# Mutational analysis of a nanobody designed against a LytR/AlgR family regulator

The target was a LytR/AlgR family response regulator transcription factor from Shouchella, possibly a single domain of it. Its site lay mostly on β-strands and mixed charged, polar and hydrophobic side chains.

Target sequence: MKIHVSKNRLFVIKRNQMVVISLNELLYIERIGSRSLIQTCTRMVEVNLSLKQISETLPNNFVRSHKSFIINKERIIEINTLNTNTVECVFEGDKSALLTKNNVDILFS

Starting nanobody (VHH) sequence: DVQLQASGGGSVQAGGSLRLSCVASQNIERFRLLGWYRQVPGSQRERVALILADETDYAGSVEGRFTISRDNAKNSIYLQMNNLKPEDSAVYYCRARYGSTYWGQGTQVTVSS

Computed backbone of the complex, before any changes:
Amino acid sequence: MKIHVSKNRLFVIKRNQMVVISLNELLYIERIGSRSLIQTCTRMVEVNLSLKQISETLPNNFVRSHKSFIINKERIIEINTLNTNTVECVFEGDKSALLTKNNVDILFS
Amino acid sequence: DVQLQASGGGSVQAGGSLRLSCVASQNIERFRLLGWYRQVPGSQRERVALILADETDYAGSVEGRFTISRDNAKNSIYLQMNNLKPEDSAVYYCRARYGSTYWGQGTQVTVSS
């Protein structure tokens, strides 16, 4: 499985298909076990790539917010404290991702 | 799609204890966020207790009295509530997050003086 970014689209290239994801609609990517879940406004796409591999292909508005998340900082609606070390970034559709407080400054740069 | 079934609510006198249970329709081992929230009529749902990865966190009003736990073999989340007070009366909702957030249907806790 390979990924490629071109013209504001993420191409997920599988053996028998290619999944095309608009980067504008991509909210966050979450690592769960050995897989990564790419969450958009309307769908969730599984890939067997690490967050590091995916992050290397993405433009600067996608940031590693947590060991288990890459977020699209341009799509955050609100940020809520969960505990002393972690905040929750809320996206449309009651979707959310995690941000380590040590990384909160990346949202402002 | 994950379904959560909350139970264990009821009526107790102040100083009493209750244990809430929440059973998930699938394995919860991979869930990064599990929690209990509560709501009184006319107010927003408020956080009570969380398991976030392997750490736990509590609202200040319940710290030292409530304990959240999980049992992955039973696909269950628990809230042990000790030394209950009338202000703990609410509907308690379990929450689990796996890609999306899922909520239980709620269980009523009523604490009388």
């Amino acid at each position: 499985m390979k990924i490629h970014v071109s013209k504001n689209r993420l191409f997920v290239i599988k053996r028998n298909q290619m999944v095309v994801i608009s980067l504008n609609e991509l909210l966050y990517i979450e690592r769960i076990g050995s897989r990564s879940l790419i969450q958009t406004c309307t769908r969730m796409v599984e890939v067997n790539l690490s967050l590091k591999q995916i992050s290397e292909t993405l433009p600067n508005n996608f940031v590693r917010s947590h060991k288990s998340f890459i977020i699209n900082k341009e799509r955050i609606i609100e940020i809520n404290t969960l505990n002393t070390n972690t905040v929750e970034c809320v996206f449309e559709g009651d979707k959310s991702a995690l941000l380590t407080k040590n990384n909160v400054d990346i949202l402002f740069s | 799609d994950v379904q959560l079934q909350a139970s264990g609510g009821g009526s107790v006198q102040a100083g009493g204890s209750l244990r809430l249970s929440c059973v998930a329709s699938q394995n919860i081992e991979r869930f990064r966020l599990l929690g209990w929230y509560r709501q009184v009529p006319g107010s927003q749902r408020e956080r009570v207790a969380l398991i976030l990865a392997d750490e736990t966190d509590y609202a200040g009003s319940v710290e030292g009295r409530f304990t959240i736990s999980r049992d992955n073999a039973k696909n269950s989340i628990y809230l042990q509530m000790n030394n209950l007070k009338p202000e703990d009366s609410a509907v308690y909702y379990c929450r689990a997050r796996y890609g999306s957030t899922y909520w239980g249907q709620g269980t009523q806790v009523t604490v009388s003086s």

All structures and outcomes were computed, so the verdicts reflect predicted interfaces and not measured affinities. The 113-residue starting design could not be placed reliably on the target. Each variant was made from, and compared with, the best design so far, termed the incumbent. Numbering is sequential along each chain, and residues belong to the nanobody unless assigned to the target.

## E55D, S100I and T101N

With E55D, S100I and T101N, predicted affinity rose sharply, and this variant became the incumbent. In CDR3, Ile100 rested against target Gln39 and Lys95, while Asn101 hydrogen-bonded to the target's Ser96 and Asp94 backbone. Asp55 in CDR2 made no stable contact, which suggested that the CDR3 changes mattered more, although none was tested alone.

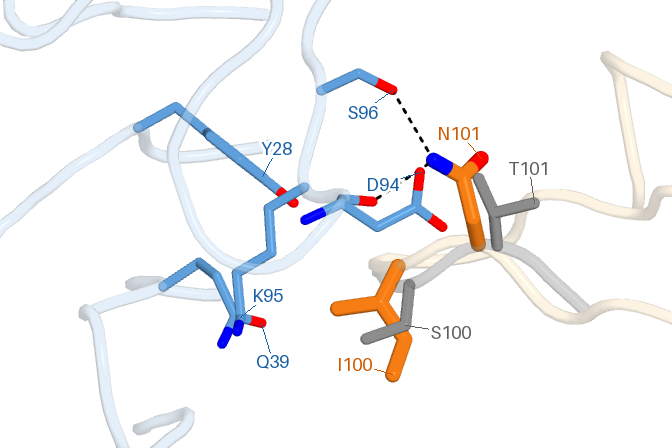
S100I and T101N near target Gln39, Asp94, Lys95 and Ser96, with old side chains gray, new ones orange and target residues blue. Dashes in these pictures mark polar contacts in a single prediction; some don't hold up in repeat predictions, and the text doesn't count them.

## L33H and R95H

The L33H, R95H variant was predicted to bind far worse and had no reliable placement. Leu33 in CDR1 had only grazed target Leu82 and Glu88, whereas Arg95 in CDR3 had formed a salt bridge with target Glu88 and a hydrogen bond to target Ser96. Histidine, shorter and mostly neutral, probably could not sustain that bridge.

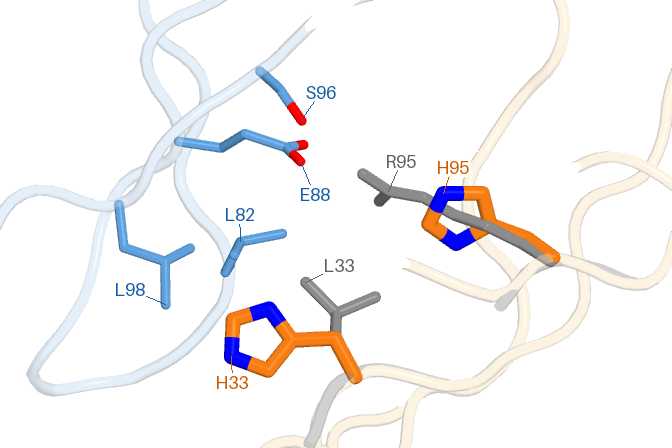
L33H and R95H, overlaid on the incumbent's pose, near target Leu82, Glu88 and Ser96.

## L50Y, L52Y and Y98D

Combining L50Y, L52Y and Y98D greatly reduced predicted binding, leaving no credible complex. Leu50 and Leu52 in CDR2 had contacted target Leu82 and Thr86, respectively, and Tyr98 in CDR3 had covered target Ile32. The larger tyrosines may have crowded CDR2, and aspartate is a poor partner for a hydrophobic side chain.

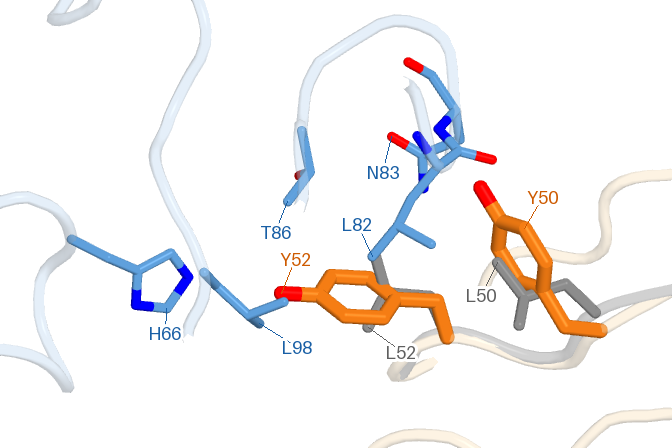
L50Y and L52Y, overlaid on the incumbent's pose, near target Leu82 and Thr86.

## R32Q and R95S

R32Q with R95S gave a much poorer predicted binder of uncertain orientation. Arg32 in CDR1 had made no persistent contact, so the likelier cause was loss of the charge pairing between Arg95 and target Glu88.

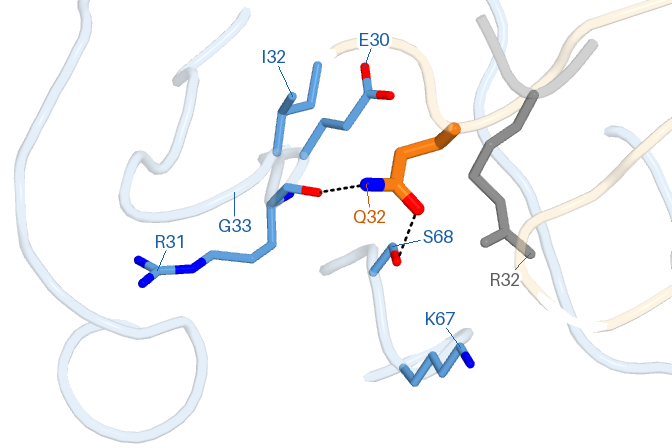
R32Q near target Glu30, Lys67 and Ser68.

## D57W and R97L

Predicted affinity fell with D57W and R97L. Arg97 in CDR3 had formed a salt bridge with target Glu30, lain against target Phe69 and hydrogen-bonded to the side chain and backbone of target Ser96. Leu97, lacking charge and side-chain donors, merely rested on that serine. In CDR2, Asp57 had contacted target Asn83, whereas Trp57 only brushed target Leu82. Ile100 also lost target Gln39, and new contacts from Arg32 and Leu33 apparently did not compensate.

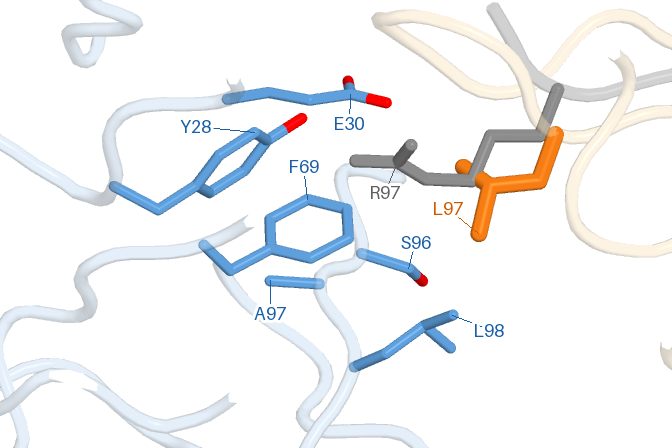
R97L near target Glu30, Phe69 and Ser96.

## L52Y and R97H

L52Y and R97H together were expected to hurt binding severely, and no dependable pose emerged. Histidine probably lacked the reach and charge that had linked Arg97 to target Glu30 and Ser96, while tyrosine may have fitted poorly where Leu52 met target Thr86.

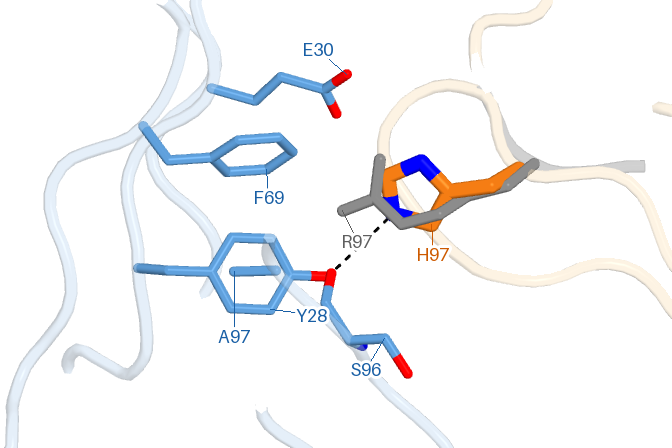
R97H near target Glu30, Phe69 and Ser96.

## L52G and D57Y

After L52G and D57Y, predicted affinity dropped steeply. Glycine removed the Leu52 contact with target Thr86, although Tyr57 lay against target Leu82 and Asn83. Arg32 also gained target Ser68 and Phe69, and framework Arg47 hydrogen-bonded to the target Thr81 backbone. The lost leucine packing may have outweighed these gains, but the contacts did not explain so large a fall.

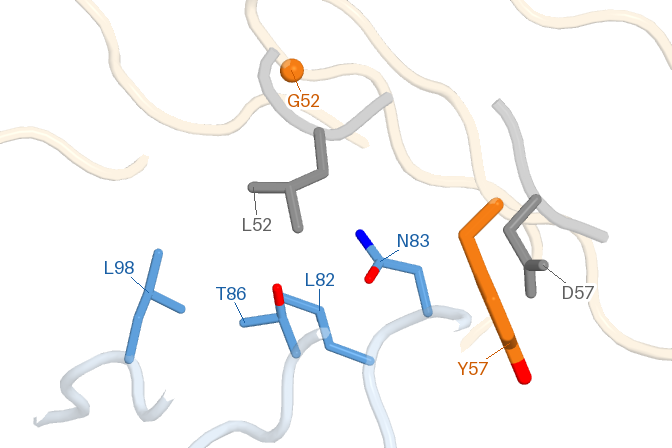
L52G and D57Y near target Leu82, Asn83 and Thr86.

## R97I, G99S and N101L

The variant carrying R97I, G99S and N101L was a far poorer predicted binder, with no well-defined complex. Aliphatic side chains could not reproduce the polar bonds of Arg97 and Asn101. The Gly99 backbone in CDR3 had hydrogen-bonded to target Tyr28 and Glu30, possibly in a conformation less accessible to serine.

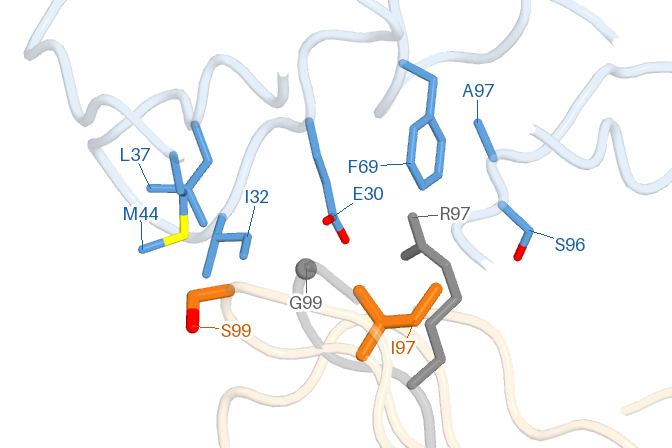
R97I and G99S near target Glu30, Ile32, Phe69 and Ser96.

## L50I and R95K

L50I and R95K improved predicted binding, and both were carried into the new incumbent. Ile50 still contacted target Leu82, and Lys95 kept the salt bridge to target Glu88 without arginine's hydrogen bond to target Ser96. Asn101 gained a backbone-to-backbone hydrogen bond with target Asp94, while Trp103 lost its bond to that residue. Positive charge thus appeared to be the main requirement at position 95, although the gain could not be assigned to either mutation.

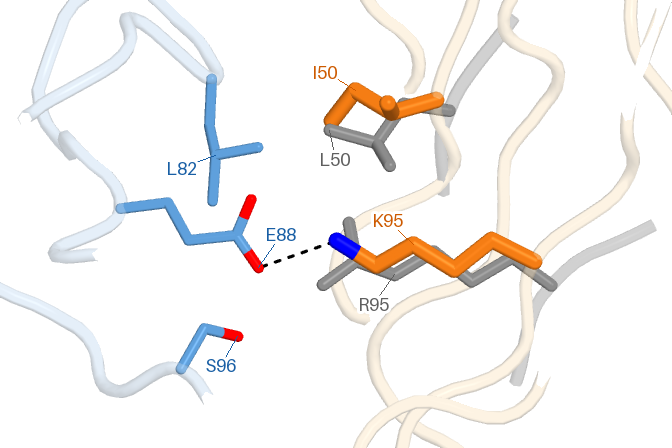
L50I and R95K near target Leu82, Glu88 and Ser96.

## D57E, R97Q and Y98S

Predicted binding was greatly reduced by D57E, R97Q and Y98S, and the nanobody could no longer be positioned reliably. Neutral glutamine could not replace the Arg97 salt bridge to target Glu30, and serine offered target Ile32 little surface. The effect of lengthening Asp57 beside target Asn83 could not be separated.

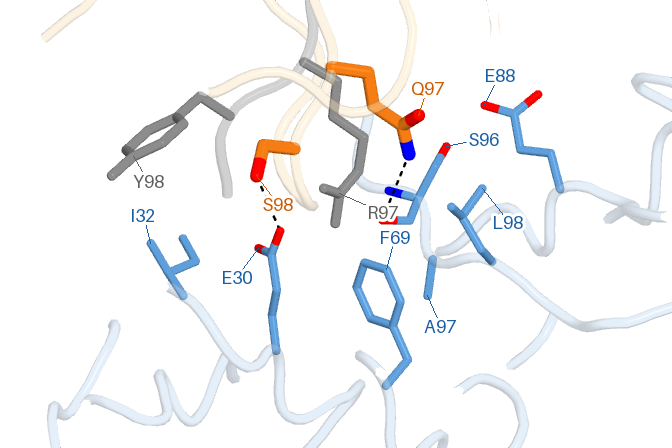
R97Q and Y98S near target Glu30, Ile32 and Phe69.

## R97M, G99N and N101E

With R97M, G99N and N101E, the nanobody was predicted to bind much worse and lacked a credible pose. Methionine is long like arginine but offered no charge to target Glu30. Glu101 may have been repelled by target Asp94, and Asn99 may have disturbed the backbone bond to target Tyr28.

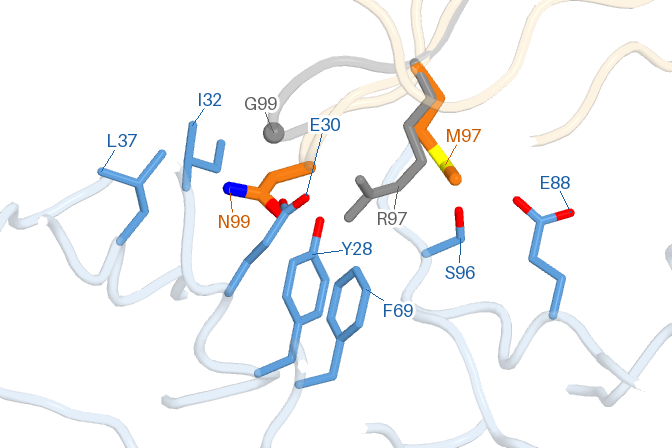
R97M and G99N, overlaid on the incumbent's pose, near target Tyr28, Glu30 and Phe69.

## L52Y, D57M and K95M

L52Y, D57M and K95M lowered predicted affinity sharply and left the binding mode unresolved. Methionine approximates lysine without its charge, again implicating the salt bridge to target Glu88. Altered CDR2 packing against target Thr86 and Asn83 may also have contributed.

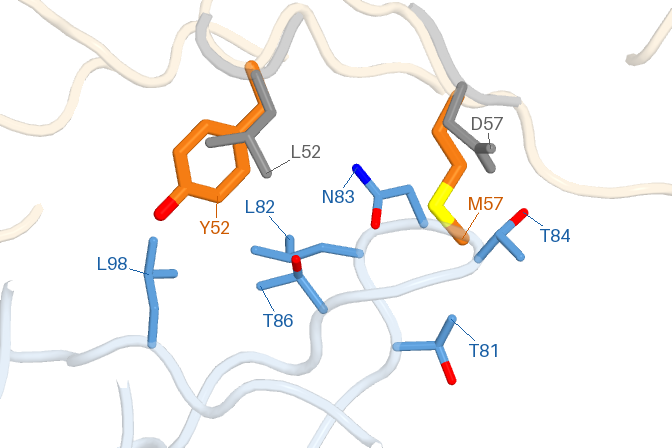
L52Y and D57M, overlaid on the incumbent's pose, near target Asn83 and Thr86.

## L52Q and N101D

The pairing of L52Q with N101D was expected to hurt binding greatly. The nanobody adopted a different pose, in which Gln52 left target Thr86, contacted target Leu82 and Leu98, and hydrogen-bonded to target Glu88. Asp101 kept none of asparagine's bonds to target Asp94 and Ser96, plausibly because the aspartates repelled each other.

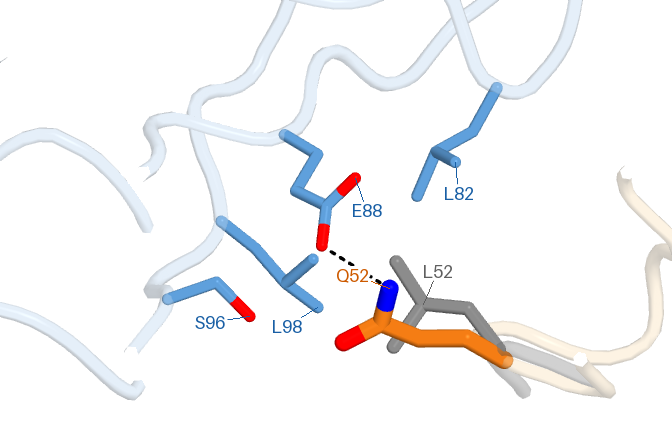
L52Q, with the incumbent overlaid on the new pose, near target Leu82, Glu88 and Leu98.

## R97Y, G99F and I100H

R97Y, G99F and I100H produced a much poorer predicted binder. Tyr97 retained contact with target Glu30, Phe69 and Ser96, but the salt bridge to that glutamate passed to Arg32. Phe99 kept the backbone bond to target Tyr28 and added packing against target Glu30, Ile32, Leu37 and Met44. However, His100 lost target Lys95 and only skimmed the surface, and Asn101 lost its backbone bond to target Asp94. The added bulk may have displaced this end of CDR3.

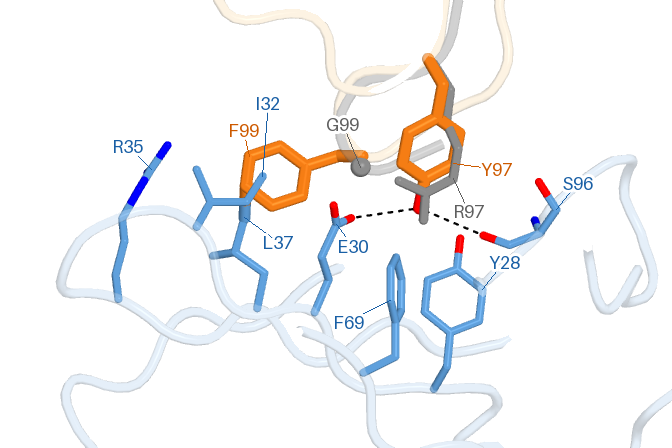
R97Y and G99F near target Tyr28, Glu30, Ile32 and Phe69.

## R30S, D57S and Y98F

Predicted affinity rose with R30S, D57S and Y98F, making this variant the incumbent. Ser57 stayed against target Asn83 and added a hydrogen bond to the target Leu82 backbone, a plausible but unisolated source of the gain. Phe98 still covered target Ile32, suggesting that the tyrosine hydroxyl was dispensable. Position 30 in CDR1 made no stable contact before or after.

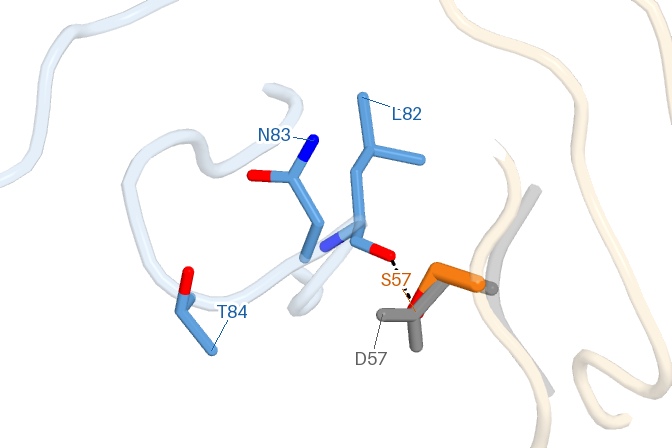
D57S near target Leu82, Asn83 and Thr84.

## S57D, K95R and N101T

The reversions S57D, K95R and N101T strongly reduced predicted binding. Asp57 and Arg47 lost hydrogen bonds to the target backbone at Leu82 and Thr81, respectively. Thr101 kept the backbone bond to target Asp94 but lost asparagine's packing there and its bond to target Ser96. Arg95 still paired with target Glu88 and regained target Ser96, so positions 57 and 101 seemed the likelier causes.

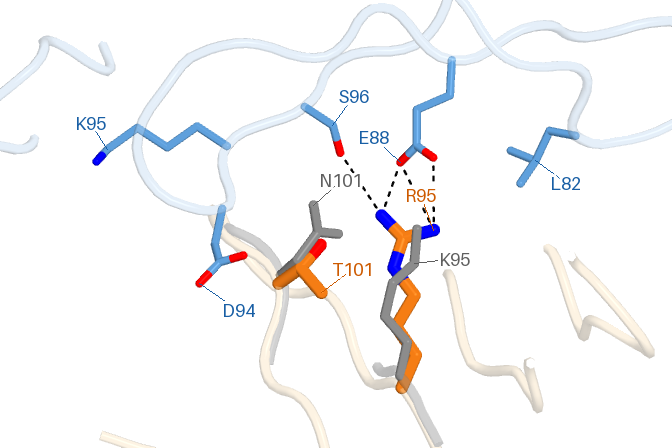
K95R and N101T near target Glu88, Asp94 and Ser96.

## L33I, S57N and R97Y

The L33I, S57N, R97Y variant was predicted to bind worse. Ile33 met target Leu82 more loosely than leucine had, and Asn57 lost the bond to that residue's backbone. Tyr97 lay against target Glu30, Phe69 and Ser96, while Phe98 lost target Ile32. Arg32 again took over the salt bridge to target Glu30, apparently without making up for these losses.

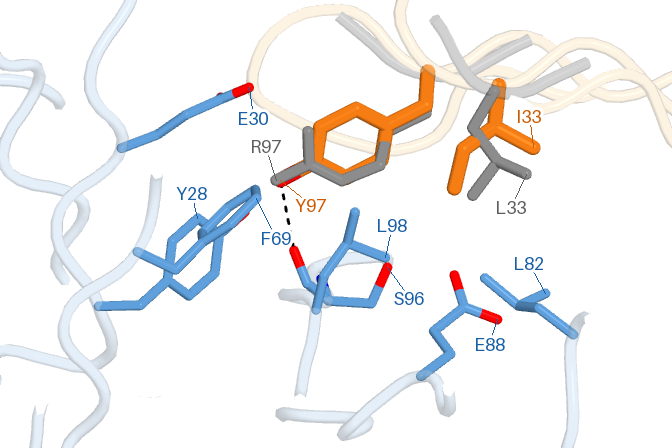
L33I and R97Y near target Glu30, Phe69, Leu82 and Ser96.

## I50V, L52R and G99N

Predicted affinity fell steeply with I50V, L52R and G99N, and no reliable complex was obtained. Valine offered target Leu82 less surface, and arginine introduced a long, charged side chain where Leu52 had met target Thr86. Asn99 may also have strained the backbone beside target Tyr28.

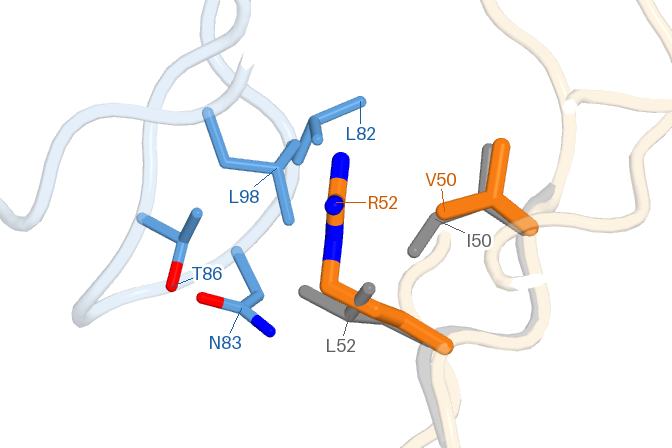
I50V and L52R, overlaid on the incumbent's pose, near target Leu82 and Thr86.

## The resulting design and the target's preferences

The best design overall carried R30S, L50I, E55D, D57S, R95K, Y98F, S100I and T101N. Its interface was modelled with confidence, and it was predicted to bind far better than the starting design.

Final sequence: DVQLQASGGGSVQAGGSLRLSCVASQNIESFRLLGWYRQVPGSQRERVAIILADDTSYAGSVEGRFTISRDNAKNSIYLQMNNLKPEDSAVYYCKARFGINYWGQGTQVTVSS

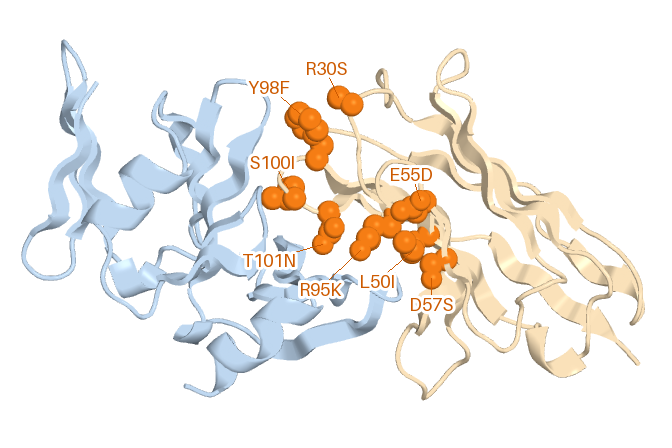
The final complex, with the target pale blue, the nanobody pale orange and side chains differing from the start as orange spheres.

Because mutations were always combined, the preferences at individual positions remain inferences. The predictions favored an interface centered on CDR3, with a positive residue at 95 facing target Glu88 and Arg97 engaging target Glu30, Phe69 and Ser96. They also favored an aromatic ring at 98 over target Ile32, Gly99 beside target Tyr28, Ile100 against target Lys95, and the neutral Asn101 at target Asp94 and Ser96.

Outside CDR3, the predictions favored medium aliphatic side chains at 33, 50 and 52 around target Leu82 and Thr86, with the small Ser57 and framework Arg47 bonding to the target backbone. They disfavored variants that removed the charge at 95 or 97, replaced Leu52 or Gly99, put a small polar residue at 98 or placed an acid at 101. Extra contacts from bulky aromatics at 57 or 99 did not offset the accompanying losses in predicted binding.